# Tuning an antibody Fv against a Sphingomonas DUF5110 domain-containing protein

The target was a DUF5110 domain-containing protein from Sphingomonas.

Target sequence: MPNGPLELHVYPGQDCSGQLYWDDGVSIRGDSLRQTVRCTLGKDGIMLHFDKREGSFRPWWKQIAVTVHGWTGPAKVRGVAGVETDAERRTVRFVIPDQKRASDFVLSRF

Starting Fv, with heavy chain (HC) and light chain (LC) each numbered sequentially: VH: EVQLVESGGGLVKPGGSLRLSCAASGYTDDEYEMHWVRQAPGKGLEWIGYINLKYGTTHYNEKFKTRFTISVDKAKNSAYLQMNSLRAEDTAVYYCTRQEISFSGLDYWGQGTLVTVSS VL: DIQMTQSPSSLSASVGDRVTITCRASEDNIYDLAWYQQKPGKVPKLLIYDASKLQTGVPSRFSGTGSGTDYTLTISSLQPEDVATYFCQQYYYNLLTFGQGTKLEIK

Modelled complex:
Amino acid sequence: MPNGPLELHVYPGQDCSGQLYWDDGVSIRGDSLRQTVRCTLGKDGIMLHFDKREGSFRPWWKQIAVTVHGWTGPAKVRGVAGVETDAERRTVRFVIPDQKRASDFVLSRF
Amino acid sequence: EVQLVESGGGLVKPGGSLRLSCAASGYTDDEYEMHWVRQAPGKGLEWIGYINLKYGTTHYNEKFKTRFTISVDKAKNSAYLQMNSLRAEDTAVYYCTRQEISFSGLDYWGQGTLVTVSS
Amino acid sequence: DIQMTQSPSSLSASVGDRVTITCRASEDNIYDLAWYQQKPGKVPKLLIYDASKLQTGVPSRFSGTGSGTDYTLTISSLQPEDVATYFCQQYYYNLLTFGQGTKLEIK
Repeated sequence: MPNGPLELHVYPGQDCSGQLYWDDGVSIRGDSLRQTVRCTLGKDGIMLHFDKREGSFRPWWKQIAVTVHGWTGPAKVRGVAGVETDAERRTVRFVIPDQKRASDFVLSRF
Repeated sequence: EVQLVESGGGLVKPGGSLRLSCAASGYTDDEYEMHWVRQAPGKGLEWIGYINLKYGTTHYNEKFKTRFTISVDKAKNSAYLQMNSLRAEDTAVYYCTRQEISFSGLDYWGQGTLVTVSS
Repeated sequence: DIQMTQSPSSLSASVGDRVTITCRASEDNIYDLAWYQQKPGKVPKLLIYDASKLQTGVPSRFSGTGSGTDYTLTISSLQPEDVATYFCQQYYYNLLTFGQGTKLEIK
């Protein structure tokens, strides 16, 4: 089993969305997991919204490592420690706990 | 100018329910969160939870999660705190307060509304 | 499970004194700390946000410093109108926690 966090890559445009999907690899009556992730461009940053997760699959990951592409300059994620920027790659990376419930994270300049 | 006005406080018997309202004005967008905070007489501030206006996402202090529900009616510019199964220790002044999503502080506060839970 | 511990619980100081109040978080390294002032009989008022940024209309004698788990509010020269209870507050993974408060009085 993989031991690292789930890697989530966000490419903001206008508004964006994607879906996390995972199953046990069995096509017949296997457990699955589905969770829609959305991003919204705001005046001073990006809001990342995780919908409530659907399904019964137990994820192998405990954390999600989020990488936001196309970002330059200082970055803050409200209430999240260890936010890292990479000027050459134009990315921001941060780690959040995996959660079933809906949640919001706000990436902004500071 | 942003203004917040709480209402709906009063005297309630233990086990009862009460719904608080927070009327808001002066907003120009939905890029903020509405929080509920309470203060028992002579005590400090206790955060209850918030609602994100854009997505309706709620987050709660675990202490209140099963008894209290936060909601919003954007058409009325109002947020609500539904309190159920009230106990004597819920006696407090209840504030609504605002956080703009890009800031880390609660920058506008209402005047508060008193809830007294007593037999 | 986030806890904020303020020190001291209360203090008395003279007009003109330099006053410091500290706040320690149980979890690591967040610059989302805010400071509030609550004067007797009044609602809380935001003083400092993002650990060190002064809210509009707050006198420059107030300042905030710190990082990681340790944060400090400083009043460089105490004034009579600064009698209040001061609270710190952190925002950590969508949860907010207030410190227990520090009551400041003038000698």

Every structure and binding outcome described here was predicted by computation, and none was measured.

## 1. HC position 31

The first mutant swapped E to Q at HC position 31 and was indistinguishable from the parent sequence in silico. The glutamate had grazed target G42 and K43, whereas the glutamine grazed T40 and M47. HC K54 also settled against target M47. Trading one marginal contact for another apparently mattered little, and the swap was not kept.

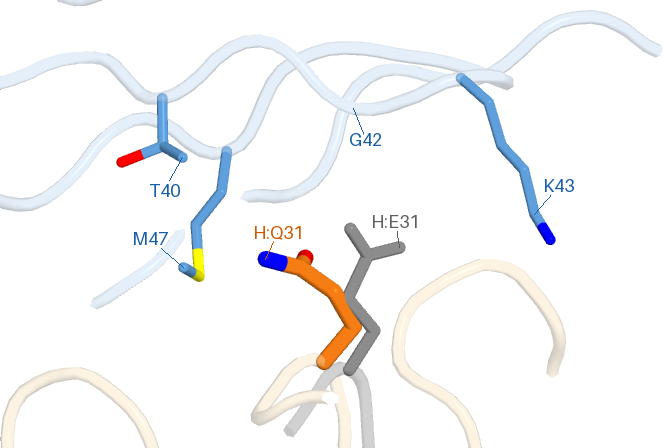
HC E to Q at position 31 near target T40, G42, K43 and M47, with the old side chain gray, the new one orange and target residues blue. Here and below, any dashes link polar atoms that lie close in one sampled model; the description keeps to bonds found in a majority of the models.

## 2. HC position 31 and LC position 32

Pairing E to I at HC position 31 with D to R at LC position 32 gave a far poorer predicted binder. In CDR-L1, LC D32 had formed a salt bridge with target K76 and a hydrogen bond to the G79 backbone. Arginine lost both and put a positive charge beside that lysine, a plausible source of repulsion. HC I31 rested against target T40 and M47, while HC H59 lost its hydrogen bond to target R101. Both swaps were discarded.

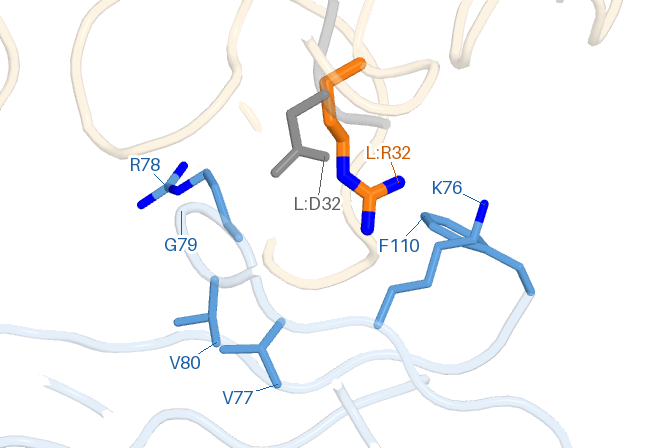
LC D to R at position 32, with target K76, R78 and G79.

## 3. HC positions 52, 57 and 99 and LC position 94

This mutant combined HC swaps N to L at position 52, T to S at 57 and Q to R at 99 with N to Q at LC position 94. It underperformed in silico and was dropped. HC R99 brought a like charge close to target R78. HC S57 kept the threonine's hydrogen bond to target D104 but lost the one to H49, along with the packing against A102 through D104. These changes may have outweighed the new contacts of HC L52 with target D104 and LC Q94 with target F105.

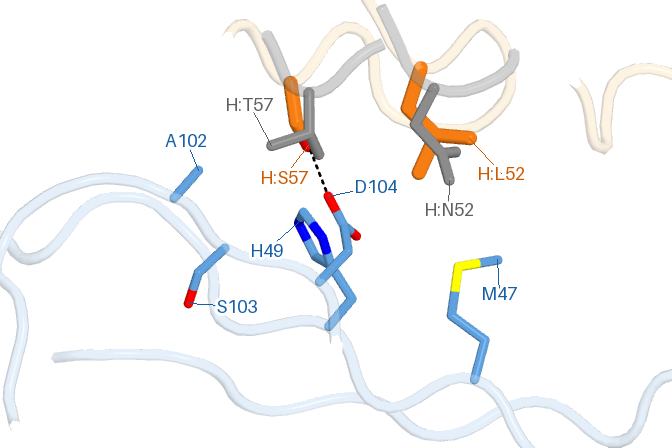
HC T to S at position 57 and N to L at 52, with target M47, H49 and D104.

## 4. LC position 94

A lone swap, N to R at LC position 94, was predicted to destabilize the complex severely. The asparagine, in CDR-L3, had hydrogen-bonded to the backbone of target D104. With arginine, no reliable binding pose emerged. A long cationic side chain may fit badly so near target R101, although no contacts were available to confirm this. The parent sequence stood.

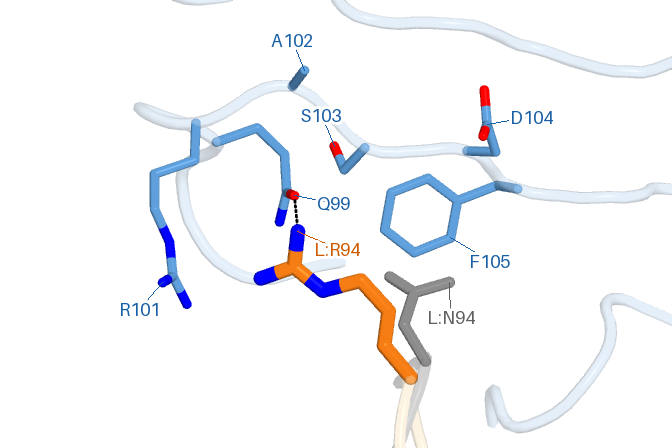
LC N to R at position 94, with target R101, D104 and F105.

## 5. HC positions 52 and 99 and LC positions 29 and 92

The HC swaps were N to M at position 52 and Q to E at 99, and the LC swaps were N to V at 29 and Y to N at 92. The mutant was far inferior by the score and was rejected. In the parent sequence, HC N52 had lain against target M47 and LC N29 against A81, while the other two residues only skimmed R78 and G79. The mutant could not be placed with confidence, and those modest contacts did not explain so large a drop.

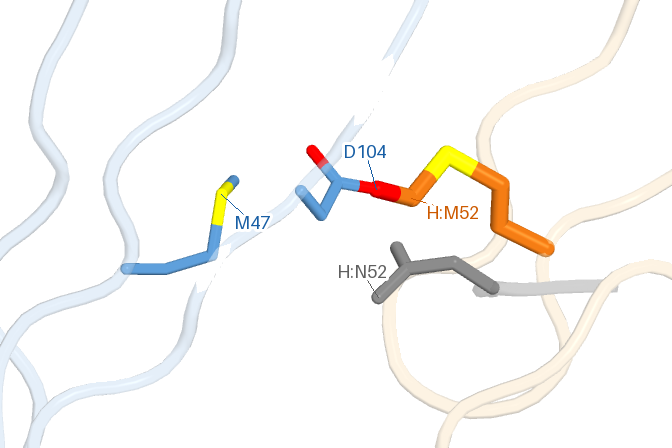
HC N to M at position 52, with target M47 and D104.

## 6. HC position 103 and LC position 91

With F to R at HC position 103 and Y to I at LC position 91, the design outperformed the parent sequence in silico and replaced it. LC I91 gave up the tyrosine's hydrogen bond to target R78 but still packed against R78 and G79. HC position 103 only brushed target R78 with either side chain. Nearby, LC Y31 gained contact with target F110, and LC D32 with G79. A smaller residue at LC position 91 may have let CDR-L1 sit closer, though neither swap was tested alone.

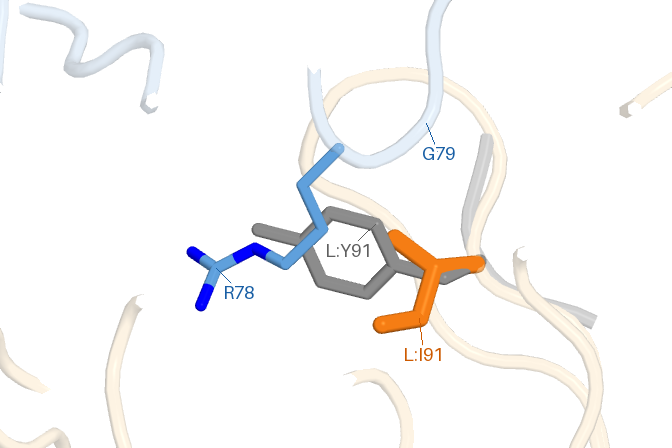
LC Y to I at position 91, with target R78 and G79.

## 7. LC position 92

Swapping Y to H at LC position 92 left predicted binding essentially unchanged. Each ring made only glancing contact with target G79, suggesting that this side chain contributed little to recognition. The tyrosine stayed.

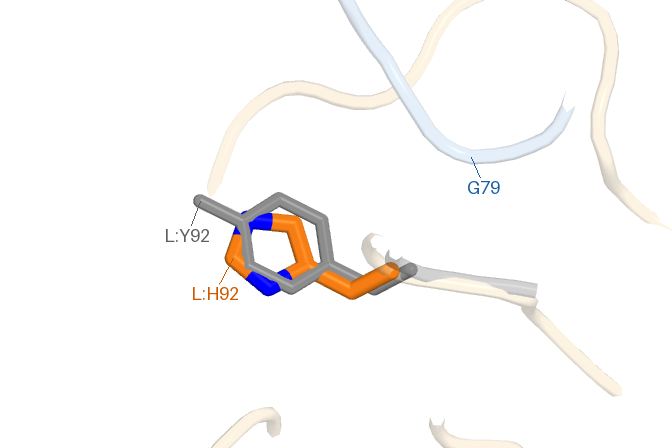
LC Y to H at position 92, with target G79.

## 8. HC positions 57 and 102 and LC positions 28 and 32

Here T to A at HC position 57 and S to G at HC position 102 accompanied two LC swaps, D to E at 28 and D to K at 32. The mutant was expected to be a much weaker binder and was set aside. It had no dependable pose, so any explanation rested on the old contacts. Alanine lacked the hydroxyl with which HC T57 had bonded to target H49 and D104, and LC K32 reversed the charge facing target K76. The other two positions had been only lightly engaged.

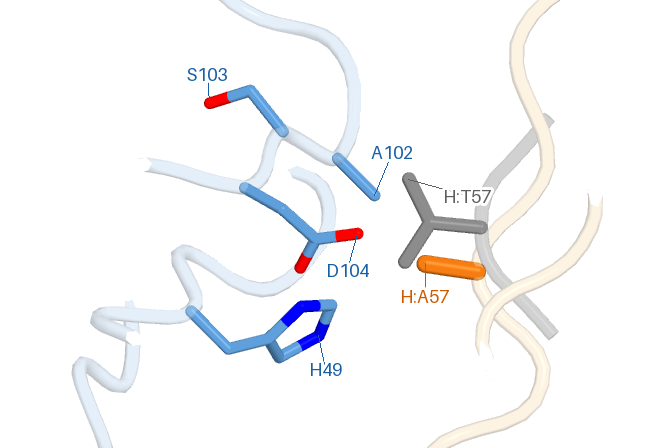
HC T to A at position 57, with target H49, A102, S103 and D104.

## 9. HC position 55 and LC positions 31, 32 and 91

Y to D at HC position 55 was combined with LC swaps Y to L at 31, D to Y at 32 and I to L at 91. The mutant underperformed badly in silico, and the parent sequence was retained. HC Y55 had covered target R38, M47 and H49 and hydrogen-bonded to T40, a surface that a short, charged aspartate could hardly span. LC Y31 had leaned on target F110, and a tyrosine at LC position 32 may have crowded R78 and G79. Without a credible pose, these possibilities could not be separated.

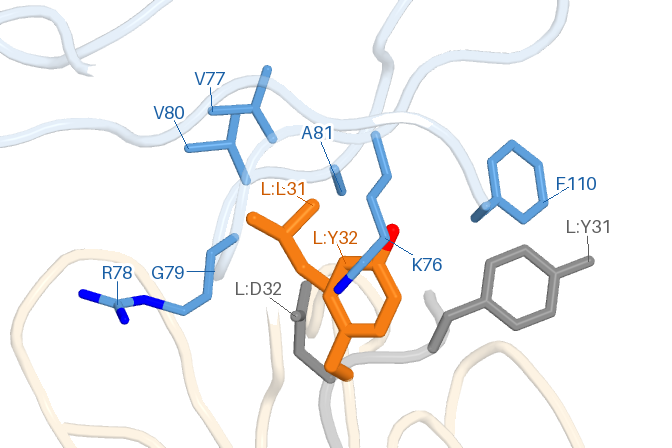
LC D to Y at position 32 and Y to L at 31, laid onto the earlier design's pose, with target K76, R78, G79 and F110.

## 10. HC position 59

The single swap H to Y at HC position 59 was predicted to stabilize the complex, and the mutant became the parent sequence. In the preceding model, this CDR-H2 histidine had simply rested on target S103. Tyrosine kept that contact, packed against R101 and hydrogen-bonded to the D104 backbone. Its longer reach and terminal hydroxyl probably suited this stretch of the target. The gain came even though LC I91 lost contact with target G79, and LC Y93 with I96.

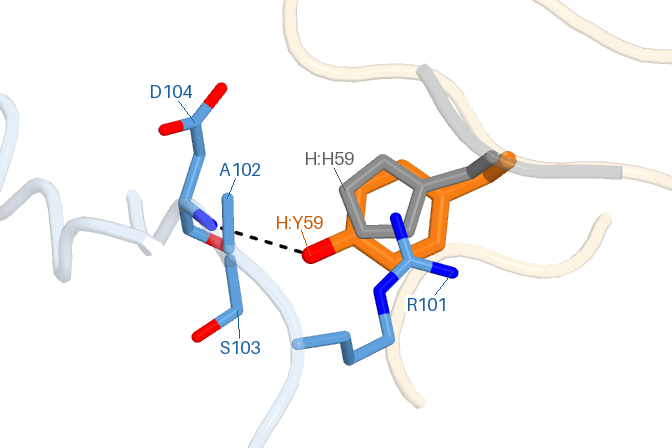
HC H to Y at position 59, with target R101, S103 and D104.

## 11. HC positions 52, 54, 59 and 101

Four HC swaps, N to P at position 52, K to I at 54, Y to H at 59 and I to L at 101, yielded a poorer predicted binder. HC H59 hydrogen-bonded to target R101 and D104 but lacked the tyrosine's packing. HC P52 and I54 both met target M47, whereas HC L101 lost it, and HC T57 stopped packing against target S103 and D104. Added polar contacts from HC D29 and E31 to target K43 apparently did not compensate. None of the swaps was carried forward.

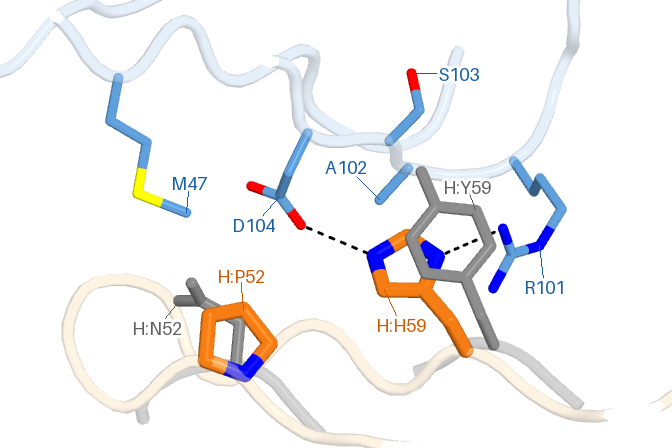
HC Y to H at position 59 and N to P at 52, with target M47, R101, S103 and D104.

## 12. HC positions 55 and 103 and LC positions 29 and 94

This mutant carried Y to Q at HC position 55, R to H at HC position 103, N to Y at LC position 29 and N to R at LC position 94. By the score it was greatly inferior, and it was discarded. No trustworthy pose was found, as when LC R94 had been introduced alone, so that arginine may have been enough to cause the drop. Removing the HC Y55 ring from target R38, M47 and H49 could have added to it.

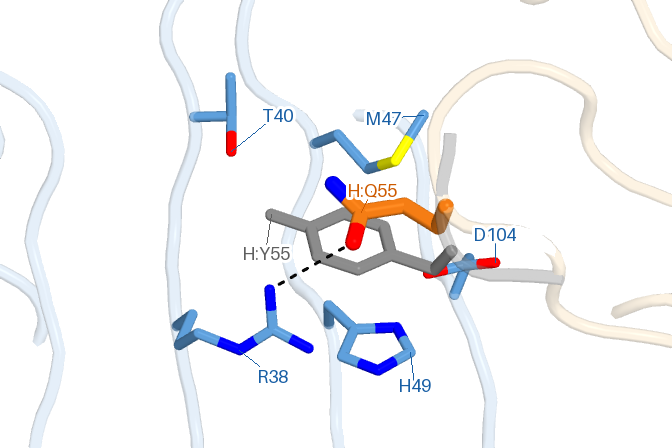
HC Y to Q at position 55, with target R38, T40, M47 and H49.

## 13. HC position 33 and LC positions 30, 32 and 94

E to D at HC position 33 was joined by LC swaps I to D at 30, D to N at 32 and N to H at 94. The mutant was expected to be a stronger binder and was adopted as the parent sequence. HC D33 preserved the salt bridge to target R78, and HC Y50 gained a hydrogen bond to the same arginine. LC D30 reached target A81, where isoleucine had made no steady contact. LC H94 kept the bond to the target D104 backbone and added packing against F105. HC D29 and E31 engaged target K43, while HC T57 and Y59 lost some packing around target S103.

LC N32 surrendered the salt bridge to target K76 yet retained the packing on R78 and G79 and the bond to the G79 backbone. A negative charge therefore appeared dispensable at that position, although the gain could not be assigned to any one swap.

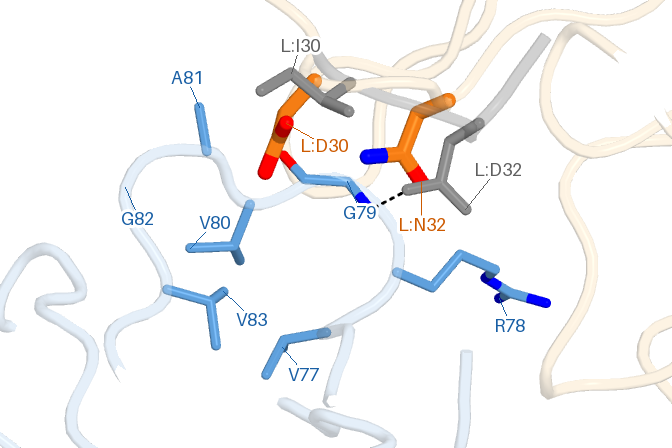
LC D to N at position 32 and I to D at 30, with target R78, G79 and A81.

## 14. HC position 103

Changing R to L at HC position 103 made no appreciable difference in silico, so the arginine remained. Both side chains merely skirted target K76 and R78, and the loss of a backbone hydrogen bond from HC E100 to target R78 carried no evident cost. This CDR-H3 position seemed largely indifferent to charge.

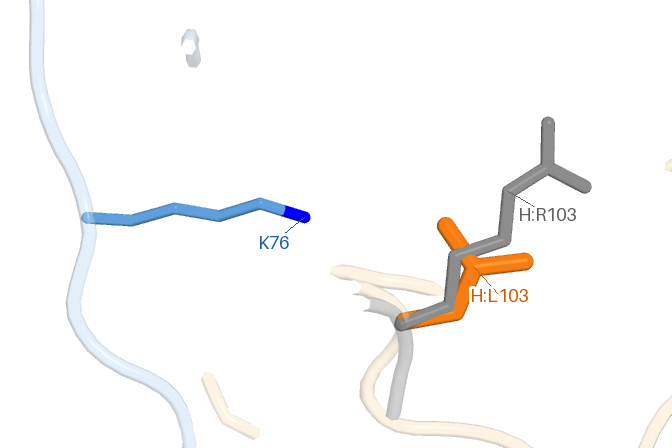
HC R to L at position 103, with target K76.

## 15. HC positions 29, 50, 59 and 101

The HC swaps D to Q at position 29, Y to Q at 50, Y to M at 59 and I to L at 101 were together predicted to destabilize the complex. HC Q29 lost the salt bridge to target K43, and HC Q50 the hydrogen bond to target R78. HC M59 still lay against target R101 but made neither of the tyrosine's bonds to D104. HC L101 reproduced the isoleucine's contacts with target M47, R78 and V106, so the lost polar interactions were the likelier cause. The parent sequence was kept.

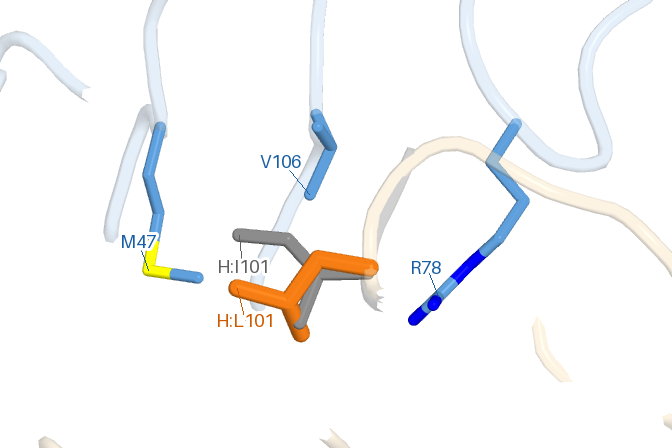
HC I to L at position 101, with target M47, R78 and V106.

## 16. HC positions 29, 59 and 103 and LC position 50

D to R at LC position 50 came with HC swaps D to E at 29, Y to M at 59 and R to N at 103. The result was a much poorer predicted binder, and it was not adopted. LC D50 had supplied the remaining salt bridge to target K76, which arginine would be expected to repel. Methionine again removed the hydroxyl of HC Y59. The binding pose was too uncertain to show which swap mattered most.

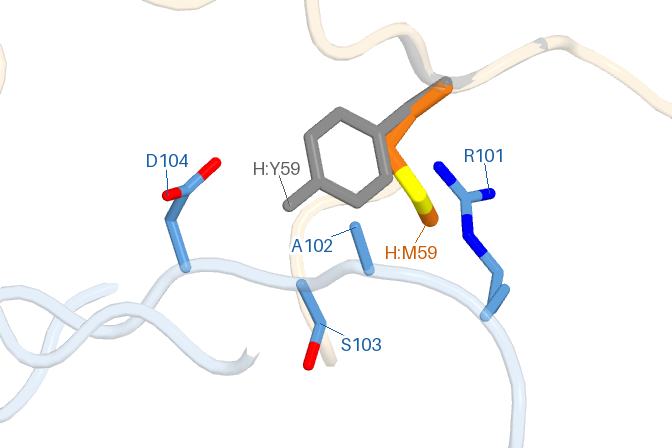
HC Y to M at position 59, laid onto the earlier design's pose, with target R101, S103 and D104.

## The resulting design

Mutant 13 was the best overall. It far outperformed the starting Fv in silico, and its interface was modelled with confidence. It carried the swaps of mutants 6, 10 and 13, which gave HC D33, Y59 and R103 and LC D30, N32, I91 and H94.

Final sequence: VH: EVQLVESGGGLVKPGGSLRLSCAASGYTDDEYDMHWVRQAPGKGLEWIGYINLKYGTTYYNEKFKTRFTISVDKAKNSAYLQMNSLRAEDTAVYYCTRQEISRSGLDYWGQGTLVTVSS VL: DIQMTQSPSSLSASVGDRVTITCRASEDNDYNLAWYQQKPGKVPKLLIYDASKLQTGVPSRFSGTGSGTDYTLTISSLQPEDVATYFCQQIYYHLLTFGQGTKLEIK

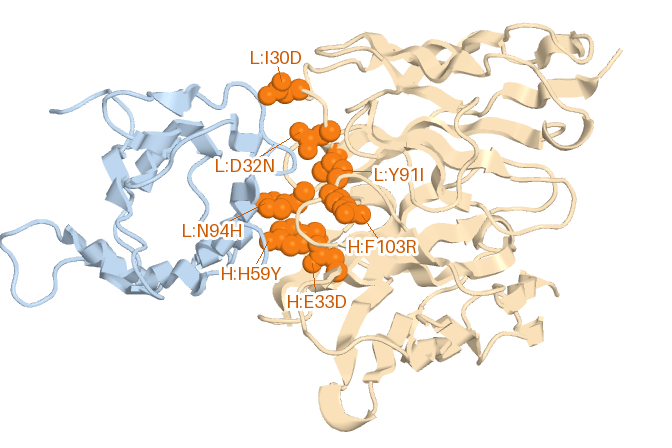
The final complex, with the target pale blue, the binder pale orange and side chains that differ from the start shown as orange spheres.

## What the target wanted from a binder

The predictions favored acidic partners for the target's basic residues: HC D29 for K43, HC D33 for R78 and LC D50 for K76. Target R78 was the hub, also receiving hydrogen bonds from HC Y50, HC Q99 and the CDR-H3 backbone. Around target G79, the favored design used a small hydrogen-bonding side chain at LC position 32, a compact hydrophobe at LC position 91 and a backbone bond from LC Y93.

Target D104 was best served by neutral hydrogen-bond donors at HC T57, HC Y59 and LC H94, with the tyrosine the only gain traced to a single swap. Packing came from HC Y55 on target M47 and H49, HC I101 on M47 and V106, and LC Y31 on F110. HC positions 31 and 103 and LC position 92 each tolerated a substitution.

The predictions most directly disfavored arginine at LC position 94. On the weaker evidence of combined swaps, they also argued against positive charge at LC positions 32 and 50 or HC position 99, and against giving up the ring of HC Y55, the threonine at HC position 57 or the hydroxyl of HC Y59.